A phenylalanine sits in a loop of ribosome-binding factor A from Verrucomicrobiota, offering its aromatic ring to any protein that settles alongside. That protein is our target, and the starting design is a 70-residue minibinder whose two helices meet around this ring and reach across a neighboring strand and helices.

Target sequence: MTTRAIRVSEVIRRELSWCFQREVELEGLVLTISAVETSADLKEASIFVSLFDASIPEENLLMILNRHRNEWQKWIGKRLQSKFTPRLTFKIDNSLDRGDRVLRLIEELDKETNTDS

Starting binder: SLEEKLERYAEKFKKYTELAREALERAEEKNASEEIQAEIYNQLLNYAFQFRSLQRAIPRLRRKKAEEAQ

Structure prediction before any mutation:
């Protein structure tokens, strides 16, 4: 992911967290944004959401999120310093343990070092 | 319980945040590519955000239960 895509992801993560906190349909749910992945062309963003309590089915959570997608895209667009707003795609993150990505990055770093030596 | 689950995951995300921070420091010291450093930084942000989110949720859950018990 490019540096610019990471900065856009950070704005989306922050602003969506604000939107979630204000949303009555999400009140009482314990959820977090586990990742935001913005495309290199900045036109699309995948939002991975984890639900920690079993108060509603994950598919119902997705329906709630999708109902507000257009509203939240407008909110985020006002906060982005770019001429366009990425299209948001909400995904339920079934793996609450994404530590394997960090371990893989460490392994890649070790491979790069060994190759150079 | 839900509180115990949140505490377990908060500790896990705290550990992943620390691992990602250490990996970024190693990548910077080794002059890894900008792409690798950016990916590690993004994971650091993801874990730190999740850790903070759960840290905020736990006290809110406790206060809500205390208010309901009166």
């Amino acid at each position: 992911m490019t540096t610019r895509a990471i900065r856009v992801s950070e704005v989306i993560r922050r602003e969506l967290s604000w939107c979630f906190q204000r949303e009555v349909e999400l009140e009482g749910l314990v959820l977090t944004i586990s990742a935001v992945e913005t495309s290199a062309d900045l036109k699309e963003a995948s939002i991975f959401v984890s639900l920690f309590d079993a108060s509603i089915p994950e598919e119902n959570l997705l329906m709630i999120l999708n109902r507000h997608r257009n509203e939240w895209q407008k909110w985020i667009g006002k906060r982005l310093q770019s001429k366009f707003t990425p299209r948001l795609t909400f995904k339920i993150d079934n793996s609450l343990d994404r530590g394997d990505r960090v371990l893989r990055l460490i392994e890649e770093l070790d491979k790069e070092t060994n190759t150079d030596s | 319980s839900l509180e115990e689950k949140l505490e377990r995951y908060a500790e896990k995300f705290k550990k992943y945040t620390e691992l990602a921070r250490e990996a970024l420091e190693r990548a910077e010291e080794k002059n890894a590519s900008e792409e690798i450093q950016a990916e590690i930084y993004n994971q650091l942000l993801n874990y730190a955000f999740q850790f903070r989110s759960l840290q905020r949720a736990i006290p809110r859950l406790r206060r809500k239960k205390a208010e309901e018990a009166q």

Every structure here is computed, and the effect of each substitution is inferred from those models rather than measured.

At the start, Leu6, Tyr9 and Phe13 on the binder's first helix and Leu54 on its second surround that ring, the target's Phe52. The second helix also passes the target's Ile6, Glu10 and Arg13 and its strand from Thr32 to Ala35. Each round makes substitutions in the parent sequence, the best binder so far, which is replaced only when a variant outranks it.

In round 1, predicted binding after p.Asn46Met/p.Leu54Arg is far worse than that of the parent sequence. Binder Asn46 normally hydrogen-bonds to target Arg13, and Leu54 rests on target Phe52. Losing a polar partner or putting a charge beside the ring could each be costly, but the variant has no reliable placement to inspect.

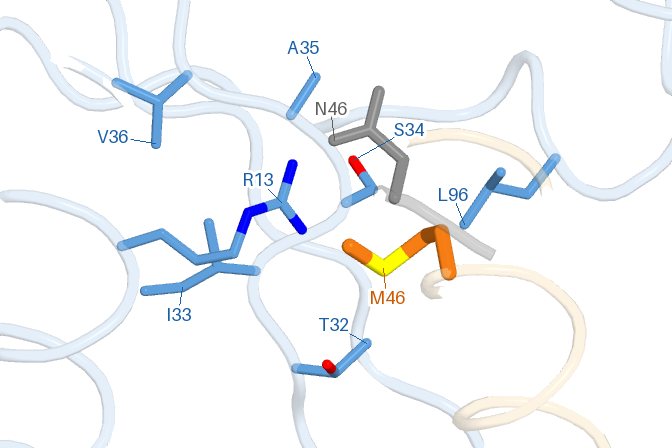
The p.Asn46Met site near target Arg13 and Ala35, with the old side chain gray, the new one orange and target residues blue. Throughout, dashed lines are the polar contacts of just the one model drawn; some don't hold up in repeat predictions, and the text doesn't count them.

Round 2's p.Phe13Trp/p.Gln50Met is worth a look, because it sharply impairs predicted binding. In the parent, Phe13 touches target Phe52 and Gln50 hydrogen-bonds to the backbone of target Ser34. Tryptophan is bulkier and methionine's side chain cannot offer that bond, though the model is too uncertain to show which matters.

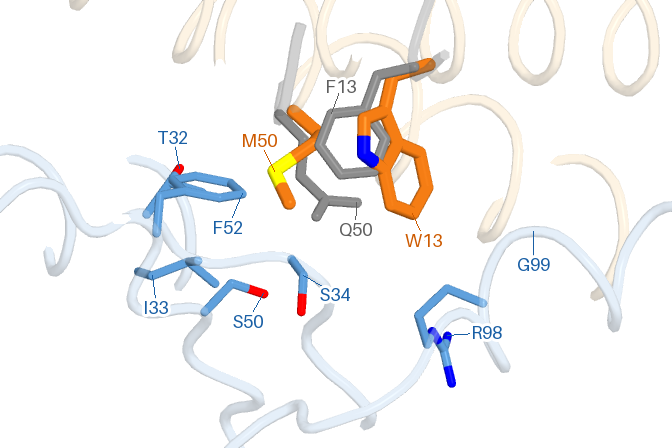
A view of p.Phe13Trp/p.Gln50Met with target Ser34 and Phe52.

When introduced in round 3, p.Leu2Arg/p.Ile40Val weakens predicted binding. The parent's Leu2 lies against target Asp53, and its Ile40 against target Leu105. Arginine beside aspartate looks attractive on paper, while valine trims a nonpolar contact, but no dependable complex emerges to explain the result.

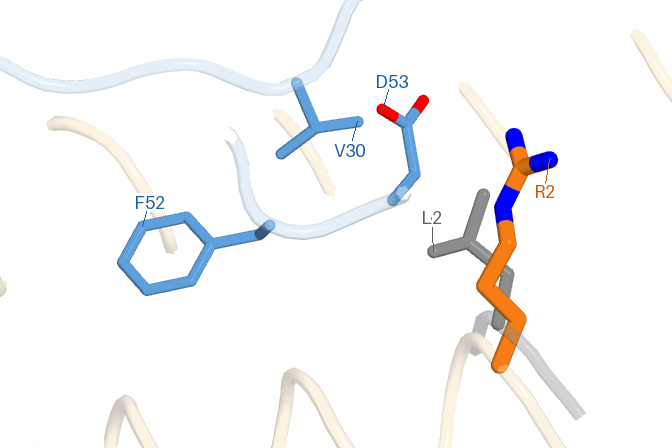
The p.Leu2Arg site beside target Val30, Phe52 and Asp53.

Round 4 sets p.Ala38Asn/p.Ile40Leu against the parent sequence: a large predicted advantage to the variant. Where Ala38 only grazed the target, asparagine hydrogen-bonds to the backbone of target Met1 and packs against Ile6. Binder Leu40 keeps the contact with target Leu105, and binder Ser33 gains a hydrogen bond to target Glu112. Anchoring the target's N terminus plausibly helps, though the substitutions are not tested separately. Both carry forward.

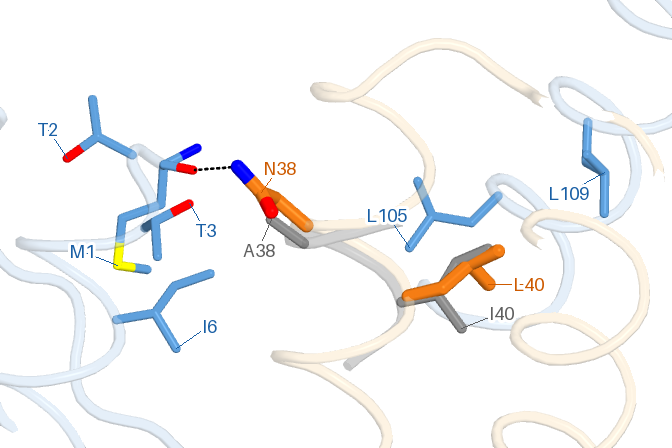
A view of p.Ala38Asn/p.Ile40Leu with target Met1, Ile6 and Leu105.

With p.Leu45Ala/p.Asn46Gln in round 5, binding is expected to stay level with the parent sequence. Alanine gives up most of leucine's contact with target Glu10, which binder Tyr41 now touches. Glutamine trades the hydrogen bond to target Arg13 for one to the backbone of target Val36. These exchanges may cancel out, and the parent stays.

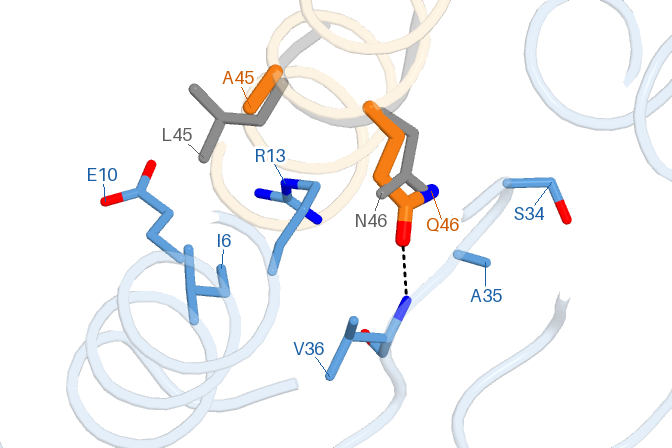
A view of p.Leu45Ala/p.Asn46Gln with target Glu10, Arg13 and Val36.

In round 6, modelled binding after p.Tyr9Lys/p.Asn46Asp falls far below the parent's. Aspartate turns the hydrogen bond with target Arg13 into a salt bridge. However, Tyr9 spanned target Phe52, Leu96 and Asp97, and lysine keeps only Phe52, a contact binder Phe13 also loses. The new charge pair may be poor compensation for that aromatic packing.

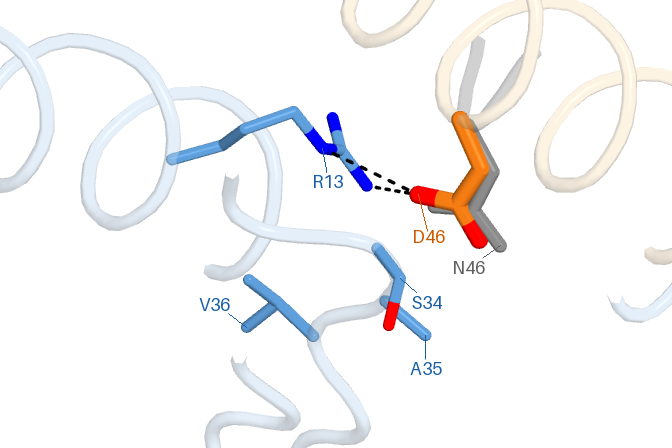
The p.Asn46Asp site beside target Arg13 and Ala35.

Round 7's p.Lys30Trp/p.Lys64Leu merits a look, because it impairs predicted binding. Tryptophan rests on target Thr113 just as Lys30 did, and Leu64 has no lasting contact where lysine brushed target Gly28. Both remove a positive charge from the edge of the interface, but the contacts offer no clear explanation.

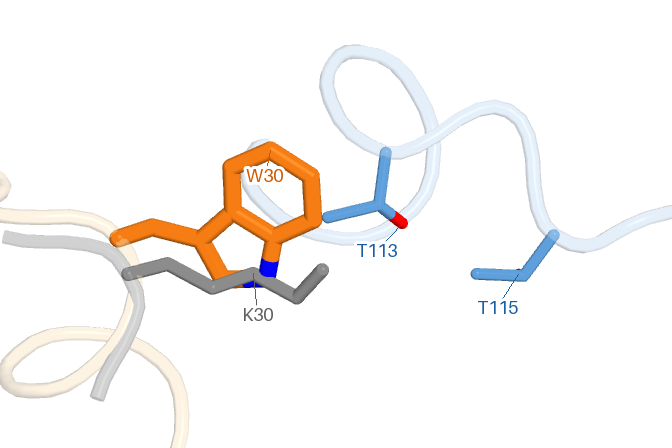
The p.Lys30Trp site beside target Thr113 and Thr115.

Introduced in round 8, p.Leu2Phe/p.Gln50Gly reduces predicted binding. Phenylalanine reaches beyond target Asp53 to Val30 and Phe52, but binder Lys5 and Phe13 lose their hold on Phe52. Glycine abandons target Ser34 and tends to destabilize helices. Either crowding near the ring or a gap over the strand could be responsible.

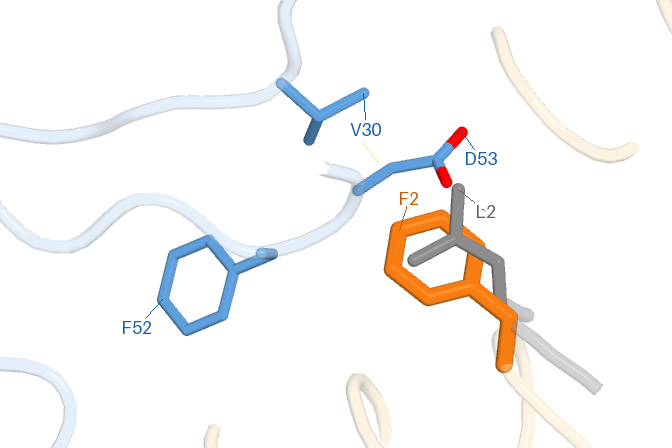
The p.Leu2Phe site with target Val30, Phe52 and Asp53.

Round 9 compares p.Gln50Met/p.Leu54Phe with the parent sequence: a large predicted advantage to the parent. Methionine still touches target Ser34, without glutamine's hydrogen bond, and Phe54 adds target Thr32 to its contact with Phe52. Meanwhile, binder Phe13 loses Phe52, and binder Tyr9 and Lys12 lose target Asp97. The larger ring may be displacing the first helix.

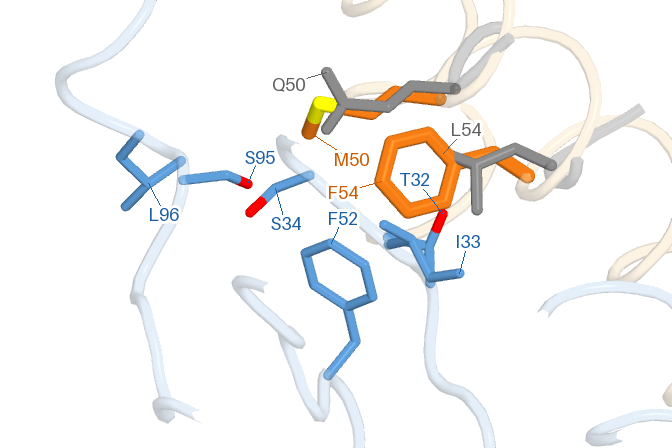
A view of p.Gln50Met/p.Leu54Phe with target Thr32, Ser34 and Phe52.

With p.Leu6Tyr/p.Ser53Asn in round 10, binding is expected to drop steeply. The parent's Leu6 fits against target Val30 and Phe52, while its Ser53 skims target Thr32. Both replacements are larger and might not fit, but the model cannot place this variant with confidence.

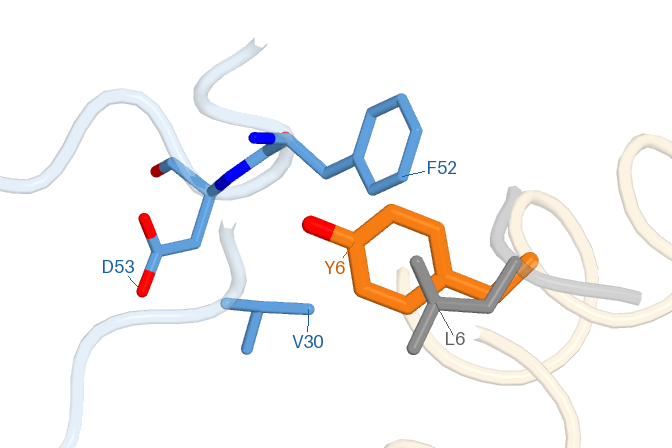
The p.Leu6Tyr site near target Val30 and Phe52.

In round 11, predicted binding after p.Leu45Arg/p.Gln50Ile is better than the parent's. Arginine keeps leucine's packing on target Glu10 and adds a salt bridge. Isoleucine covers target Ser34 without the hydrogen bond, and binder Phe13 shifts from target Phe52 to Leu96. A compact, branched side chain may suit this strand better than flexible methionine or glycine's empty space, though each came with another change. The pair joins the parent sequence.

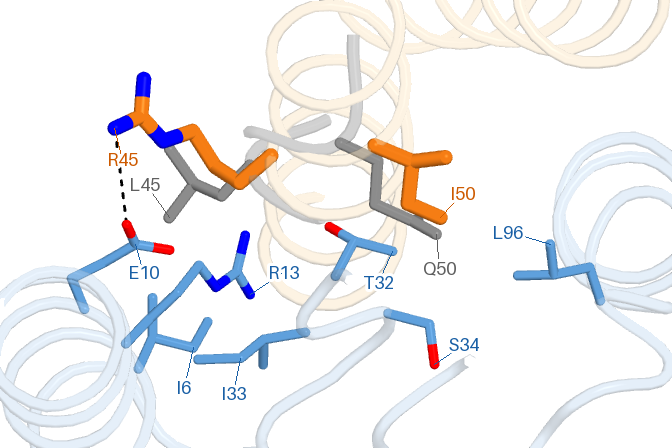
A view of p.Leu45Arg/p.Gln50Ile with target Glu10, Thr32 and Ser34.

Round 12's p.Phe13Pro/p.Glu39Lys deserves a look, because it greatly impairs predicted binding. Proline loses phenylalanine's contact with target Leu96 and is likely to distort the first helix. Lysine stays against target Leu105 but drops the hydrogen bond Glu39 made to the backbone of target Met1. Either loss could matter.

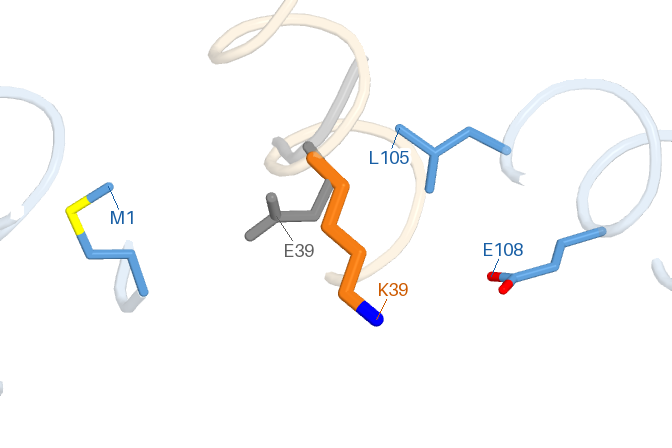
The p.Glu39Lys site with target Met1, Leu105 and Glu108.

When introduced in round 13, p.Lys5Glu/p.Ile36Lys lowers predicted binding. Glu5 loses lysine's hydrogen bond to the backbone of target Phe52. Lys36 forms salt bridges with target Glu108 and Glu112 but gives up isoleucine's packing there and on Leu109, and binder Ser33 lets go of Glu112. Exposed salt bridges compete with water and may not repay those losses.

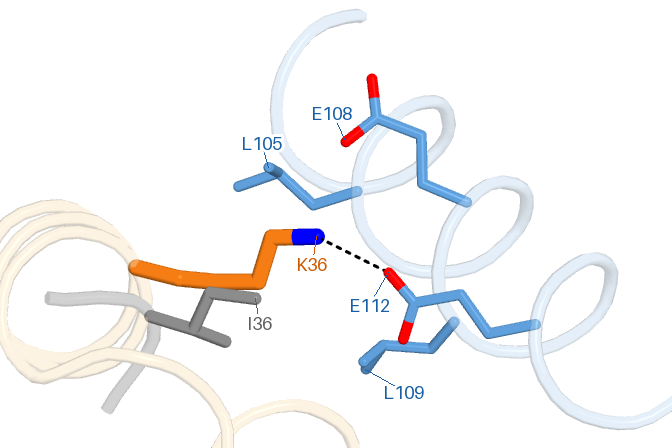
The p.Ile36Lys site with target Glu108, Leu109 and Glu112.

Round 14 sets p.Asn42Val/p.Ser53Thr against the parent sequence: predicted advantage to the variant. Asn42 had only glancing contacts, whereas valine packs against the nonpolar side chains of target Met1 and Ile6. Threonine preserves serine's hydrogen bond to target Thr32 and, with its extra methyl group, adds packing. Both seem to improve the fit without much bulk, and both carry forward.

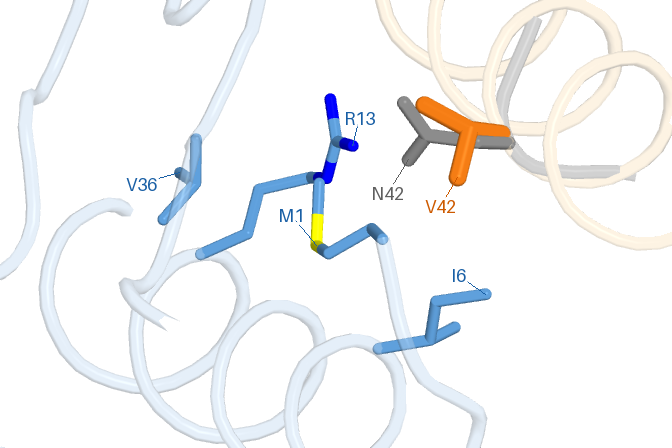
The p.Asn42Val site beside target Met1 and Ile6.

With p.Gln43Met/p.Leu54Phe in round 15, binding is expected to decrease. Methionine touches target Val102 in place of Arg101. Phe54 still meets target Phe52, but binder Lys5 and Leu6 lose that residue, and binder Tyr9 loses target Leu96. As in round 9, phenylalanine here coincides with lost first-helix contacts, suggesting crowding.

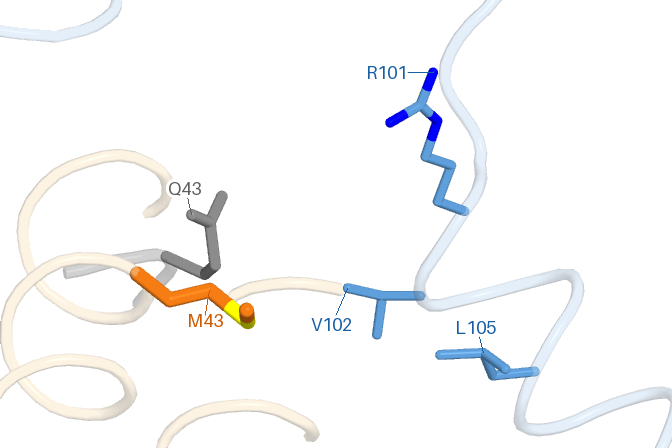
The p.Gln43Met site with target Arg101, Val102 and Leu105.

In round 16, predicted binding after p.Arg45Leu/p.Phe49His is on par with the parent's. Leucine loses the salt bridge to target Glu10, which gains a hydrogen bond from binder Tyr41. Histidine keeps phenylalanine's packing on target Arg13 and Ile33 and hydrogen-bonds to Ser17, so a polar ring seems acceptable here. The parent is retained.

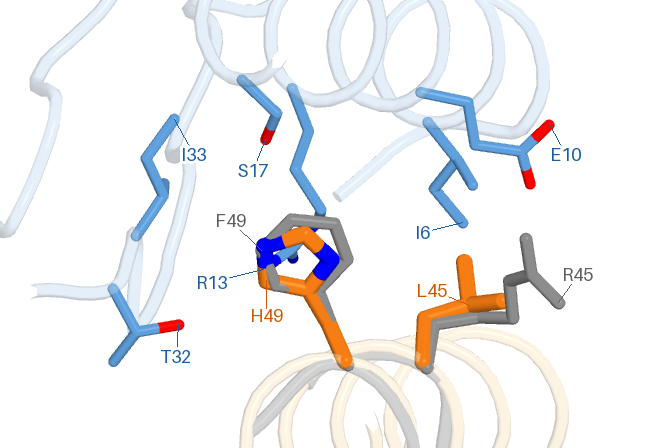
A view of p.Arg45Leu/p.Phe49His with target Glu10, Arg13, Ser17 and Ile33.

Round 17's p.Ile36Leu/p.Arg45Leu is worth a look, because it hardly moves predicted binding. Leu36 keeps isoleucine's contacts with target Glu108, Leu109 and Glu112 and adds Leu105, so either side chain appears to suit this patch. Binder Tyr41 again hydrogen-bonds to target Glu10 as the salt bridge disappears. The parent stands.

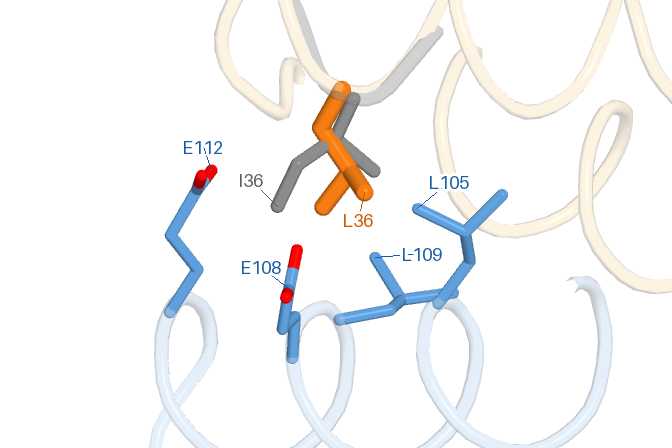
The p.Ile36Leu site with target Leu105, Glu108, Leu109 and Glu112.

Introduced in round 18, p.Tyr41Phe/p.Arg45Lys has no appreciable effect on predicted binding. Phenylalanine packs on target Ile6 as tyrosine did, and lysine touches target Glu10 without a salt bridge. With no hydroxyl at binder position 41 to compensate, the bridge looks dispensable. That hints, without isolating it, that Ile50 contributed to round 11's gain. The parent is unchanged.

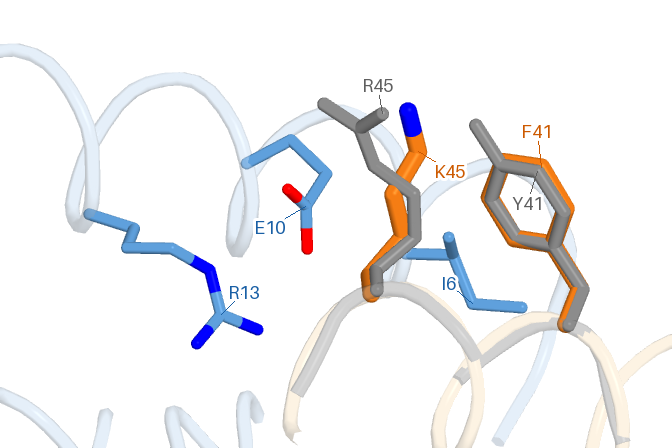
A view of p.Tyr41Phe/p.Arg45Lys with target Ile6 and Glu10.

Round 19 compares p.Tyr9Val/p.Asn38Gln with the parent sequence: predicted advantage to the parent. Valine scarcely reaches target Phe52 and Leu96, which tyrosine covered. Glutamine keeps asparagine's hydrogen bond to target Thr3 but loses the one to the Met1 backbone, and binder Glu34 releases Thr3. One side chain may be too short and the other too long.

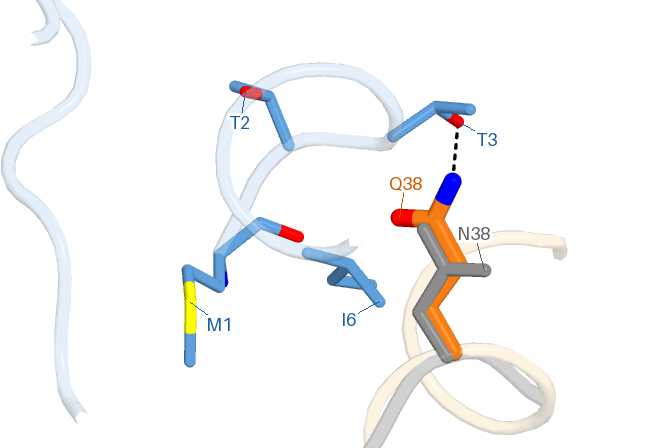
The p.Asn38Gln site with target Met1, Thr3 and Ile6.

The best design overall is the one from round 14, predicted to bind far better than the start and with a confidently modelled interface. It carries p.Ala38Asn/p.Ile40Leu/p.Asn42Val/p.Leu45Arg/p.Gln50Ile/p.Ser53Thr, all in the second helix.

Final binder: SLEEKLERYAEKFKKYTELAREALERAEEKNASEEIQNELYVQLRNYAFIFRTLQRAIPRLRRKKAEEAQ

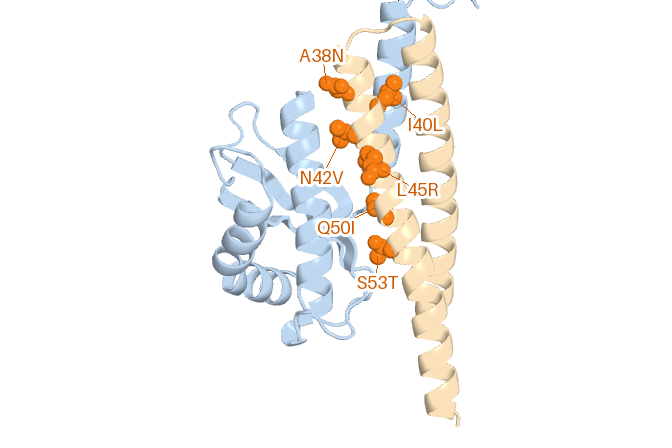
The whole final complex, with the target pale blue, the binder pale orange and side chains that differ from the start shown as orange spheres.

So what does this target want? With the caveat that substitutions always came in pairs, the predictions favor keeping the binder's cluster around target Phe52 and Leu96: leucines at 6 and 54, aromatic rings at 9 and 13, and Lys5 reaching the loop backbone. At the target's N terminus, they favor a short amide at binder position 38, Glu39 as another backbone partner, and a small nonpolar residue at 42. Over the target's strand, they favor compact, branched side chains, Ile50 and Thr53, with an amide at 46. Against target Leu105 and Leu109, they favor aliphatic residues at binder positions 40 and 36.

There appears to be more freedom at binder position 45, and either ring tried at 41 or 49 seems to serve. The predictions disfavor extra bulk around target Phe52, methionine or glycine at binder position 50, proline within the first helix, and giving up established packing for the sake of a salt bridge.